The target is heat shock cognate 70 (Hsc70), a chaperone that helps other proteins fold; the chain used here may be only one domain of it. All structures and outcomes below are computed, not measured, so every statement about binding is a prediction.

Target sequence: MVNEAEKYRTEDEKQKENIQSKNALESYCFNMKSTMEDEKLKDKISESDKQIIMDKCNDTIKWLDSNQLADKEEYEHK

The site lies mostly on target helices, with a loop around K44 and I45 at one edge. Nonpolar and aromatic side chains such as L25, Y28, M32, I53 and W63 form much of its surface. Charged residues sit among them: K44 and K56 are positive, E17 and D49 negative. A binder therefore needs greasy surface in most places and well-matched charge in a few.

The binder is a minibinder of 72 residues, and its helices 1 and 3 make the contacts.

Starting design: SRKKELVDEIDSLLDEIVKKYYEEALEKKAKKGKGTVEELKKDSDEEKAVKDLEKMLELTRLLKKSLEKNNQ

Modelled complex:
């Protein structure tokens, strides 16, 4: 399989795609948290199960915040 | 890759919750072949909760596809 298009992608395009995937994952995590907090599910899913999902969503959001610096932003921190 | 790993972890957790809840709903139907009206109303609420969980499974599938395509 030859990836010629990938070979010619600019760093700007790669960074844009990274930011887009970060935003999509973050939105997904917030949607999941909203679903777990929905009154319709309150008595149907144990609080333990909800907390496990909520914790993982929070860890993911936290990781996304810290990983933004690792995506080679043009910061003065070198 | 790390983003995909995080989604896979959430997907596994959600899948186990949906499976556990769905199995409980099926067992209640099997035991309630002759359920009362009050018990039938509670079954309707469980069906709505299952549908909400199925929506989240769908969003998970879409997100996983997006992350795999991200650097294709």
């Amino acid at each position: 399989m030859v990836n010629e298009a990938e070979k010619y992608r600019t760093e700007d395009e790669k960074q844009k795609e990274n930011i887009q995937s970060k935003n999509a994952l973050e939105s997904y995590c917030f949607n999941m948290k909203s679903t777990m907090e929905d009154e319709k599910l309150k008595d149907k899913i144990s609080e333990s199960d909800k907390q496990i999902i909520m914790d993982k969503c929070n860890d993911t959001i936290k990781w996304l915040d810290s990983n933004q610096l690792a995506d080679k932003e043009e910061y003065e921190h070198k | 890759s790390r983003k995909k790993e995080l989604v896979d972890e959430i997907d596994s957790l959600l899948d186990e919750i949906v499976k556990k809840y769905y199995e409980e709903a099926l067992e209640k139907k099997a035991k309630k072949g002759k359920g009362t009206v009050e018990e039938l109303k509670k079954d309707s609420d469980e069906e709505k909760a299952v549908k909400d969980l199925e929506k989240m499974l769908e969003l998970t599938r879409l997100l996983k596809k997006s992350l795999e395509k991200n650097n294709q």

This design is the first current lead, and each mutant is compared with the lead of its moment.

The first mutant carries L53I and M56L, both in helix 3. It ranks lower in silico, so the starting design remains the current lead. There, L53 rests against target I45, while M56 reaches Y28, N31, M32 and T35. The model places neither new side chain with confidence. Leucine is shorter than methionine and may cover less of that patch, but the pair can't be separated.

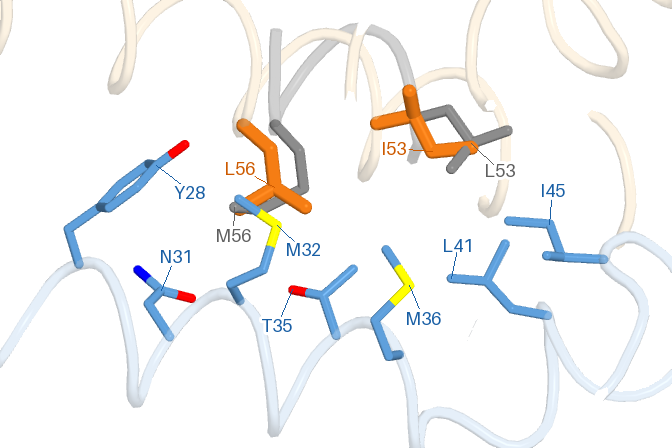
L53I and M56L near target residues Y28, M32 and I45, with the old side chains in gray, the new in orange and the target's residues in blue. Dashes in these pictures mark polar contacts in a single prediction; a bond that most other predictions lack is treated as absent in the text.

The next mutant combines I10V and I17H in helix 1 with L53E in helix 3. The modelled interaction gets much weaker, and the lead is unchanged. In the lead, I10 touches Y28 and K56, I17 covers D49 and I53, and L53 meets I45. The new contacts can't be read reliably. A plausible reason is that histidine and glutamate bring polarity to spots beside nonpolar I53 and I45.

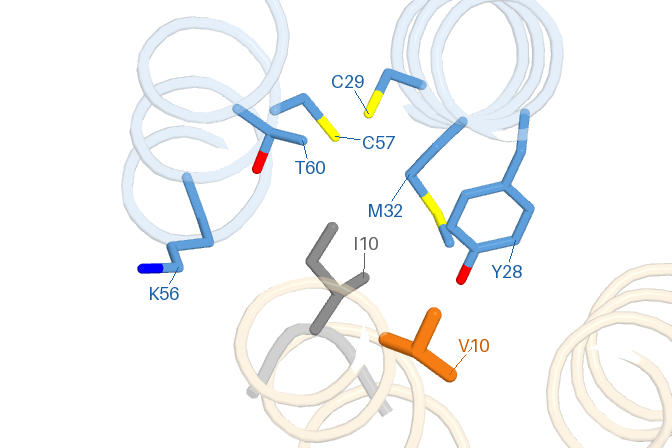
I10V, laid onto the earlier design's pose, near target residues Y28, K56 and T60.

K3W, L53V and N70K come together in another mutant. The calculation strongly disfavors it, and the starting design stays in front. K3, near the start of helix 1, hydrogen-bonds to N18 and S21 and lies along S21, K22, L25, W63 and L64. N70, near the end of helix 3, touches E17, and L53 sits on I45. No dependable placement emerges for the replacements. Tryptophan is far bulkier than lysine and may not fit at position 3; N70K, by contrast, should suit E17 by charge, so the contacts leave the result only partly explained.

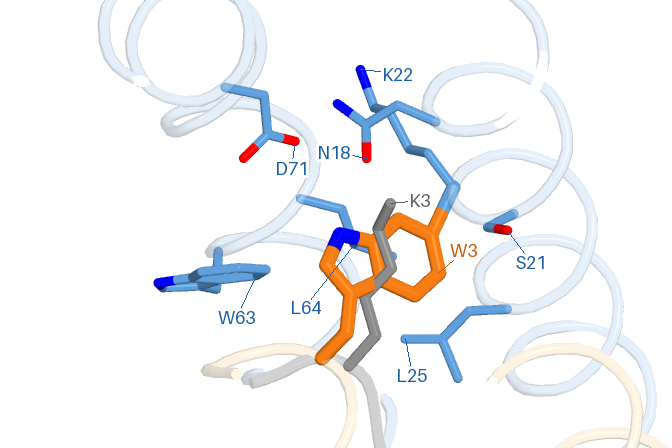
K3W near target residues N18, S21, L25, W63 and D71.

R2I, L53F and L67I make up the following mutant. It ranks far lower than the current lead, which is kept. R2 lies against W63 at the start of helix 1, with its positive charge close to that of K56. L53 touches I45, and L67, late in helix 3, touches S21. Losing the arginine's charge ought to ease repulsion from K56, yet the predicted outcome is poor. With the new side chains uncertainly placed, the contacts don't say why.

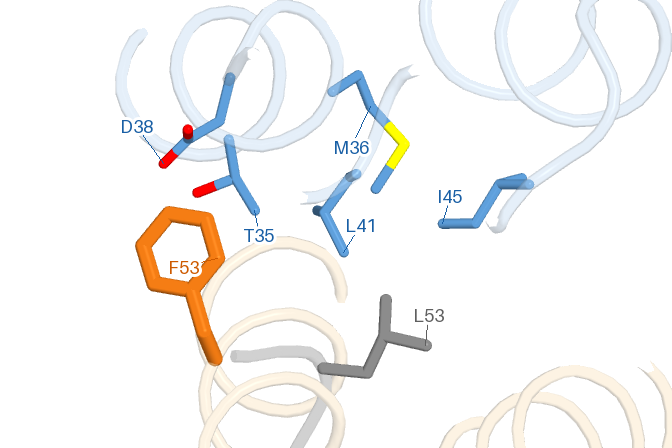
L53F, laid onto the earlier design's pose, near target residues T35, L41 and I45.

A further mutant has K3Q, I17Y and L53Y. It is expected to reduce affinity by a large margin, so nothing is carried forward. Glutamine replaces the lysine that bonds to N18 and S21, while the two tyrosines replace side chains resting on I53 and I45, among others. The model is unsure where any of them goes. Each tyrosine adds a polar hydroxyl where the lead is purely nonpolar, which may be part of the cost.

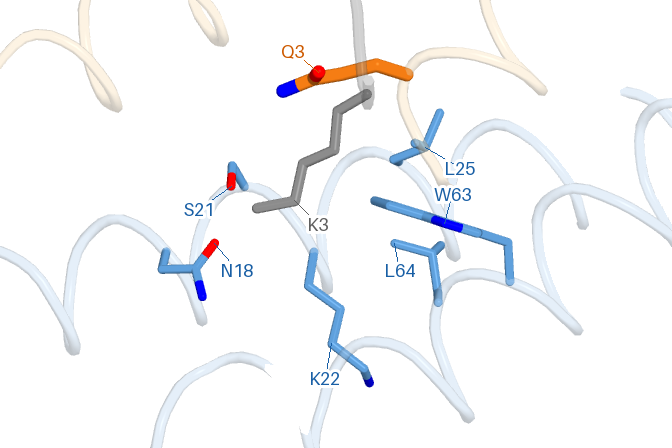
K3Q, laid onto the earlier design's pose, near target residues N18, S21, L25 and W63.

L13E and Y21E both fall in helix 1. Together they badly underperform the current lead in silico, and it stands. L13 covers I52 and K56, and Y21 touches K44. Glutamate might be expected to attract either lysine, but a charged side chain suits nonpolar I52 poorly, and that may matter more. The uncertain pose leaves this as an inference.

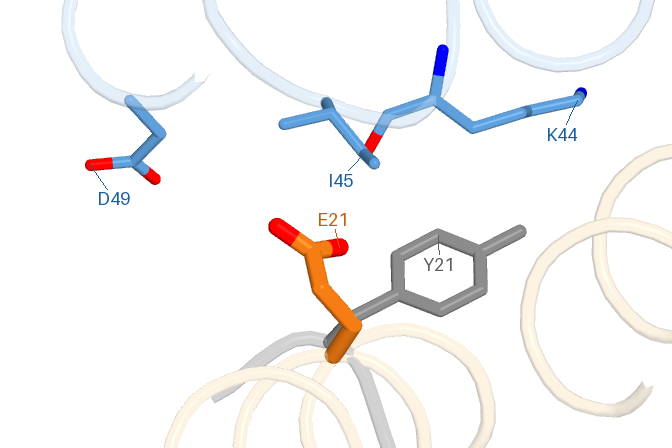
Y21E, laid onto the earlier design's pose, near target residues K44, I45 and D49.

R2S and L13M in helix 1 join E46W in helix 3. This mutant ranks lower, and the lead doesn't change. R2 lies on W63, L13 on I52 and K56, and E46 beside K44. The replacements have no trustworthy positions. One likely loss is the negative charge of E46 next to the positive K44, though the three mutations can't be told apart.

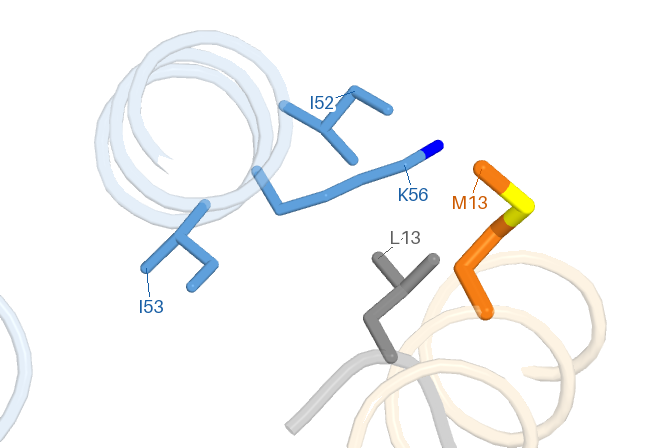
L13M near target residues I52, I53 and K56.

E9K and L13F sit one helical turn apart in helix 1. The calculation disfavors the pair heavily, so the starting design is still the current lead. E9 forms a salt bridge with K56, and L13 touches K56 as well as I52. Lysine at position 9 would set positive against positive, a likely source of repulsion, although L13F may also contribute.

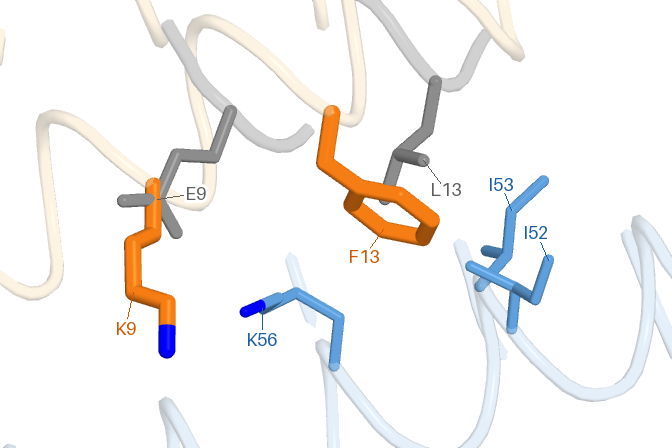
E9K and L13F near target residues I52, I53 and K56.

L14F in helix 1 is paired with K42H in a binder loop. The modelled interaction gets weaker, and neither mutation is kept. L14 rests on M32, whereas K42 has no steady contact with the target. Phenylalanine is larger than leucine and might crowd M32, but the structure is too uncertain to show it, and the pair is never split.

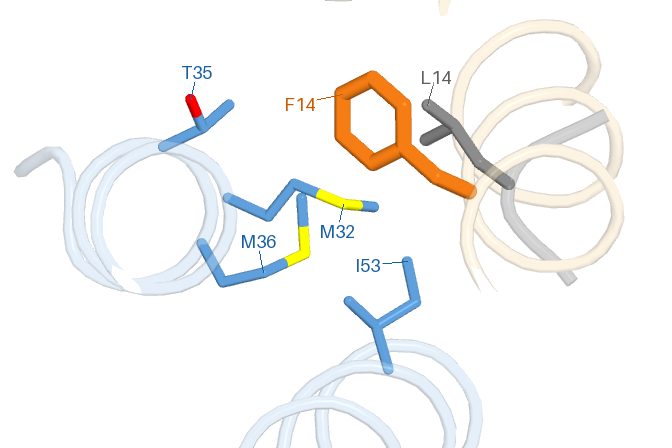
L14F near target residues M32, T35, M36 and I53.

D52F, in helix 3, is tested alone. It outperforms the current lead in silico and becomes the new lead. D52 sits near target D38, negative facing negative; F52 instead covers K40 and L41. Removing that repulsion and adding nonpolar surface is a reasonable explanation, and here a single mutation accounts for the change. Other contacts shift too: K3 gains a salt bridge with D71 but leaves W63, L14 reaches I53, and D45 takes up contact with K44 as Y21 loses it. T60 also moves off Y28.

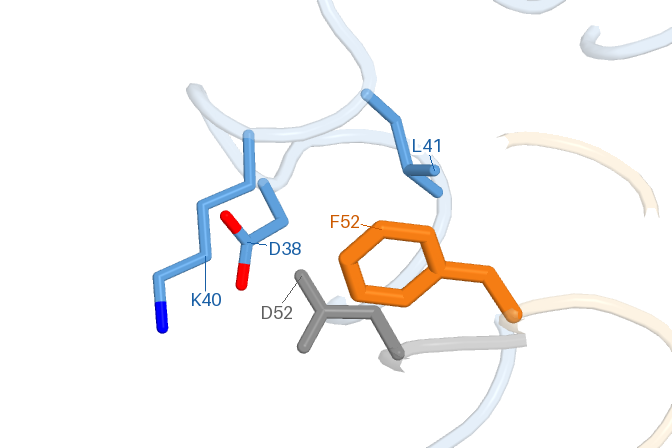
D52F near target residues D38, K40 and L41.

L6I in helix 1 and K48Q in helix 3 are added to that lead. The mutant ranks higher, and both mutations are carried forward. I6 touches T60 and W63 just as L6 does, and Q48 stays beside K44. Replacing K48 removes a positive charge next to a positive target residue, which may help. Elsewhere, K3 returns to W63 and N70 to E17, while V7 leaves L25 and E9 loses its close packing against K56. The pair shares the credit.

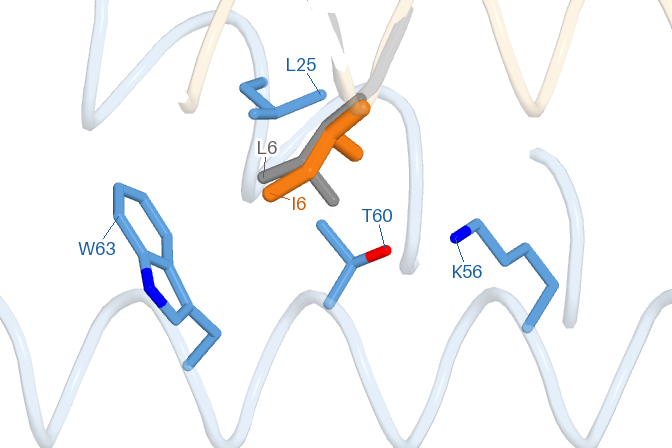
L6I near target residues L25, K56, T60 and W63.

I10F and L13I in helix 1 are combined with D45N in helix 3. The calculation favors this mutant, which becomes the current lead. F10 keeps Y28 and K56, adds C29, C57 and T60, and gives up M32. I13 still meets K56 but no longer I52. N45 remains on K44, and its side chain now hydrogen-bonds to the backbone of D43. Nearby, I6 reaches L25 and E9 again lies against K56, while M56 loses a backbone hydrogen bond to Y28 and L59 loses its packing there. The larger aromatic ring at position 10 probably covers more surface, but no mutation here is isolated.

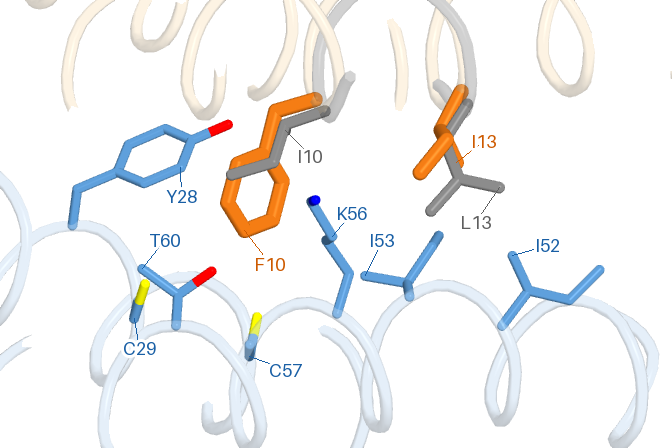
I10F and L13I near target residues Y28, C29, I52, K56 and T60.

F10Y and K20R, both in helix 1, come next. The mutant is predicted to perform about as well as the current lead, which is retained. Y10 hydrogen-bonds to T60 and to the backbone of K56 and C57, but loses C29. R20 preserves the salt bridge that K20 makes with D49, as expected for an equal charge. I6 lets go of L25. The new hydrogen bonds may simply be offset by the cost of burying a polar hydroxyl.

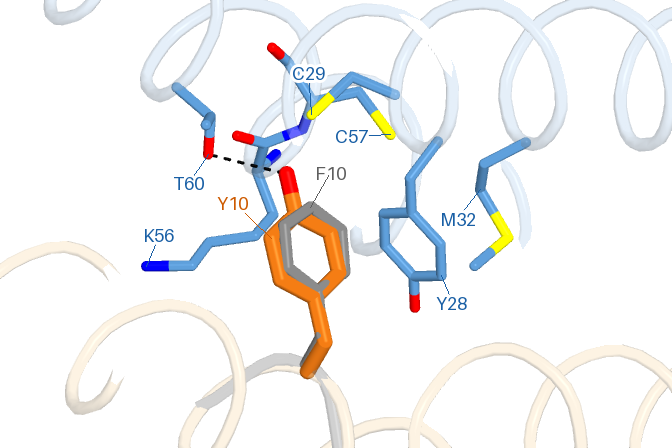
F10Y near target residues Y28, C29, K56, C57 and T60.

I13W in helix 1 is paired with L59Q in helix 3. This mutant ranks lower, so the lead keeps I13 and L59. W13 touches only K56, as I13 does, so its extra bulk brings no new partner. Q59 gains a hydrogen bond to N31, where L59 has only marginal contact with N31 and Y28. F10 trades T60 for M32, and M56 picks up M36. These contacts don't clearly explain the decline.

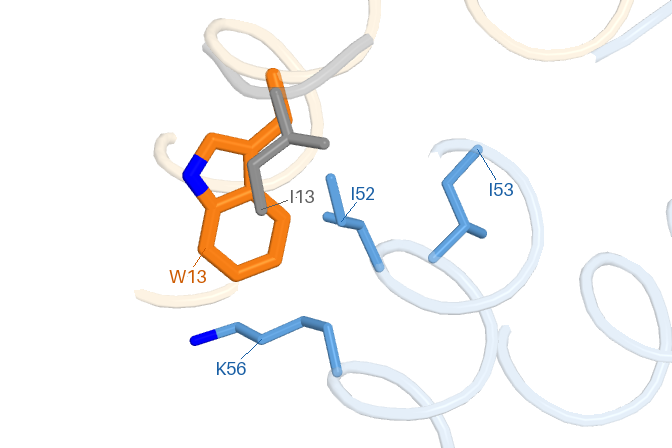
I13W near target residues I52, I53 and K56.

F52L is tested alone in helix 3. The calculation finds it roughly level with the current lead, and F52 is kept. In this lead F52 rests on L41; L52 does the same and adds T35. A49 loses K44 and M56 exchanges T35 for M36, while F10 gains M32. Both side chains are nonpolar, which probably explains why either serves beside L41.

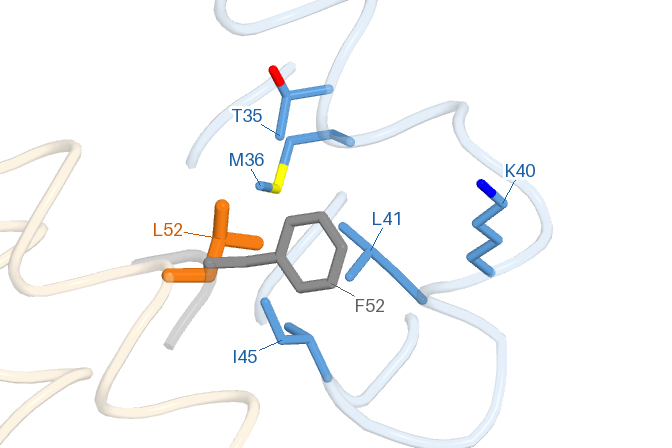
F52L near target residues T35, M36, K40, L41 and I45.

K69E, near the end of helix 3, is also a single mutation. Its predicted effect is negligible, and the lead stays the same. Neither K69 nor E69 has a steady target contact, so even a reversal of charge has little to act on.

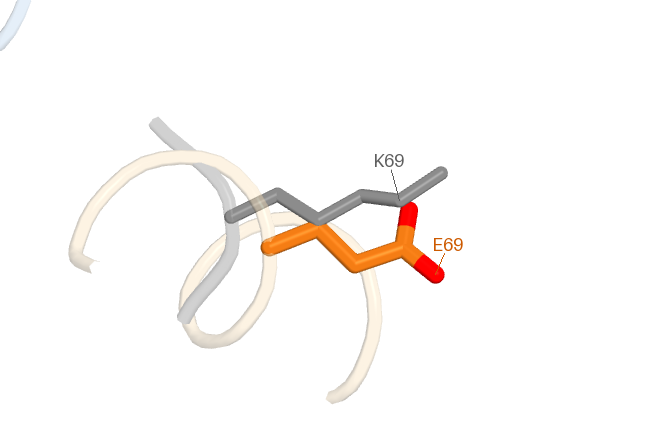
K69E, with no target residue close enough to be drawn.

K3M and D15E in helix 1 are joined by S66F in helix 3. The mutant is expected to enhance affinity, and it replaces the current lead. K3 hydrogen-bonds to N18 and forms a salt bridge with D71; M3 gives up both but keeps S21, K22, L25 and W63. F66 reaches A24, which S66 doesn't, while position 15 has no steady contact before or after. At the end of the binder, N70 hydrogen-bonds to S21 and N71 to E17, and Q72 touches S21. Added nonpolar surface at A24 is one likely benefit, but the three mutations share the result.

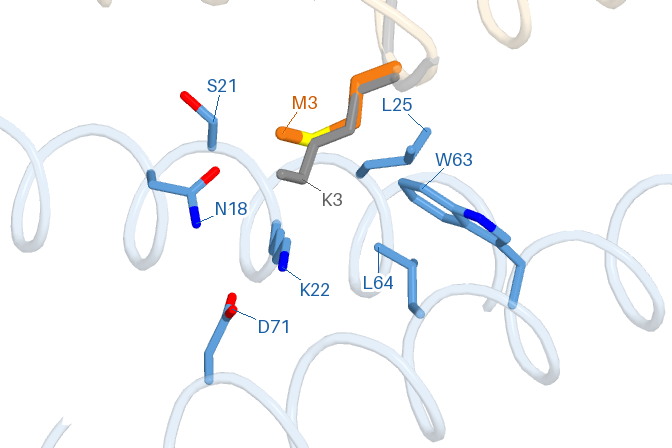
K3M near target residues N18, S21, L25, W63 and D71.

This mutant is the best design overall. Its modelled interface is confident, and it ranks far higher than the starting design.

Final design: SRMKEIVDEFDSILEEIVKKYYEEALEKKAKKGKGTVEELKKDSNEEQAVKFLEKMLELTRLLKKFLEKNNQ

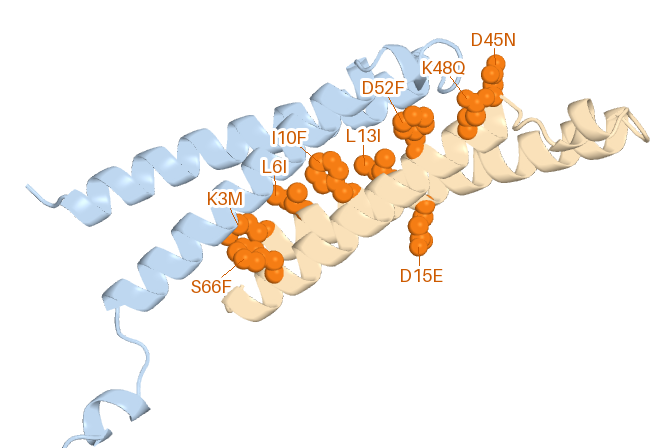
The whole final complex, with the target in pale blue, the binder in pale orange and the side chains that differ from the start as orange spheres.

Taken together, the predictions favor a binder that lays a nonpolar stripe of helix 1 across this target. M3 and I6 serve L25 and W63, F10 covers Y28 and its neighbors, and L14 and I17 meet I53. Position 10 appears to suit an aromatic side chain: phenylalanine arrives in a favored mutant, and tyrosine performs about equally. Position 13 seems to want a modest nonpolar side chain, since isoleucine is accepted while glutamate, methionine, phenylalanine and tryptophan all appear in disfavored mutants, though never alone.

On helix 3, position 52 gives the clearest lesson. Next to D38 and L41, a nonpolar side chain is favored over aspartate, and phenylalanine and leucine are nearly equivalent. L53 is best left in place on I45: every mutant that changes it ranks lower, though always with other mutations present. M56, L63 and F66 extend the greasy contact over M32, Y28 and A24.

Charge needs matching at a few points. An acid at position 9 pairs with K56, and lysine or arginine at position 20 pairs with D49. Near K44, the neutral N45 and Q48 belong to favored mutants. What to avoid is like charge facing like, polar groups set against I45, I52 or I53, and bulk that finds no new partner. Position 69, which touches nothing, can probably be chosen for other reasons.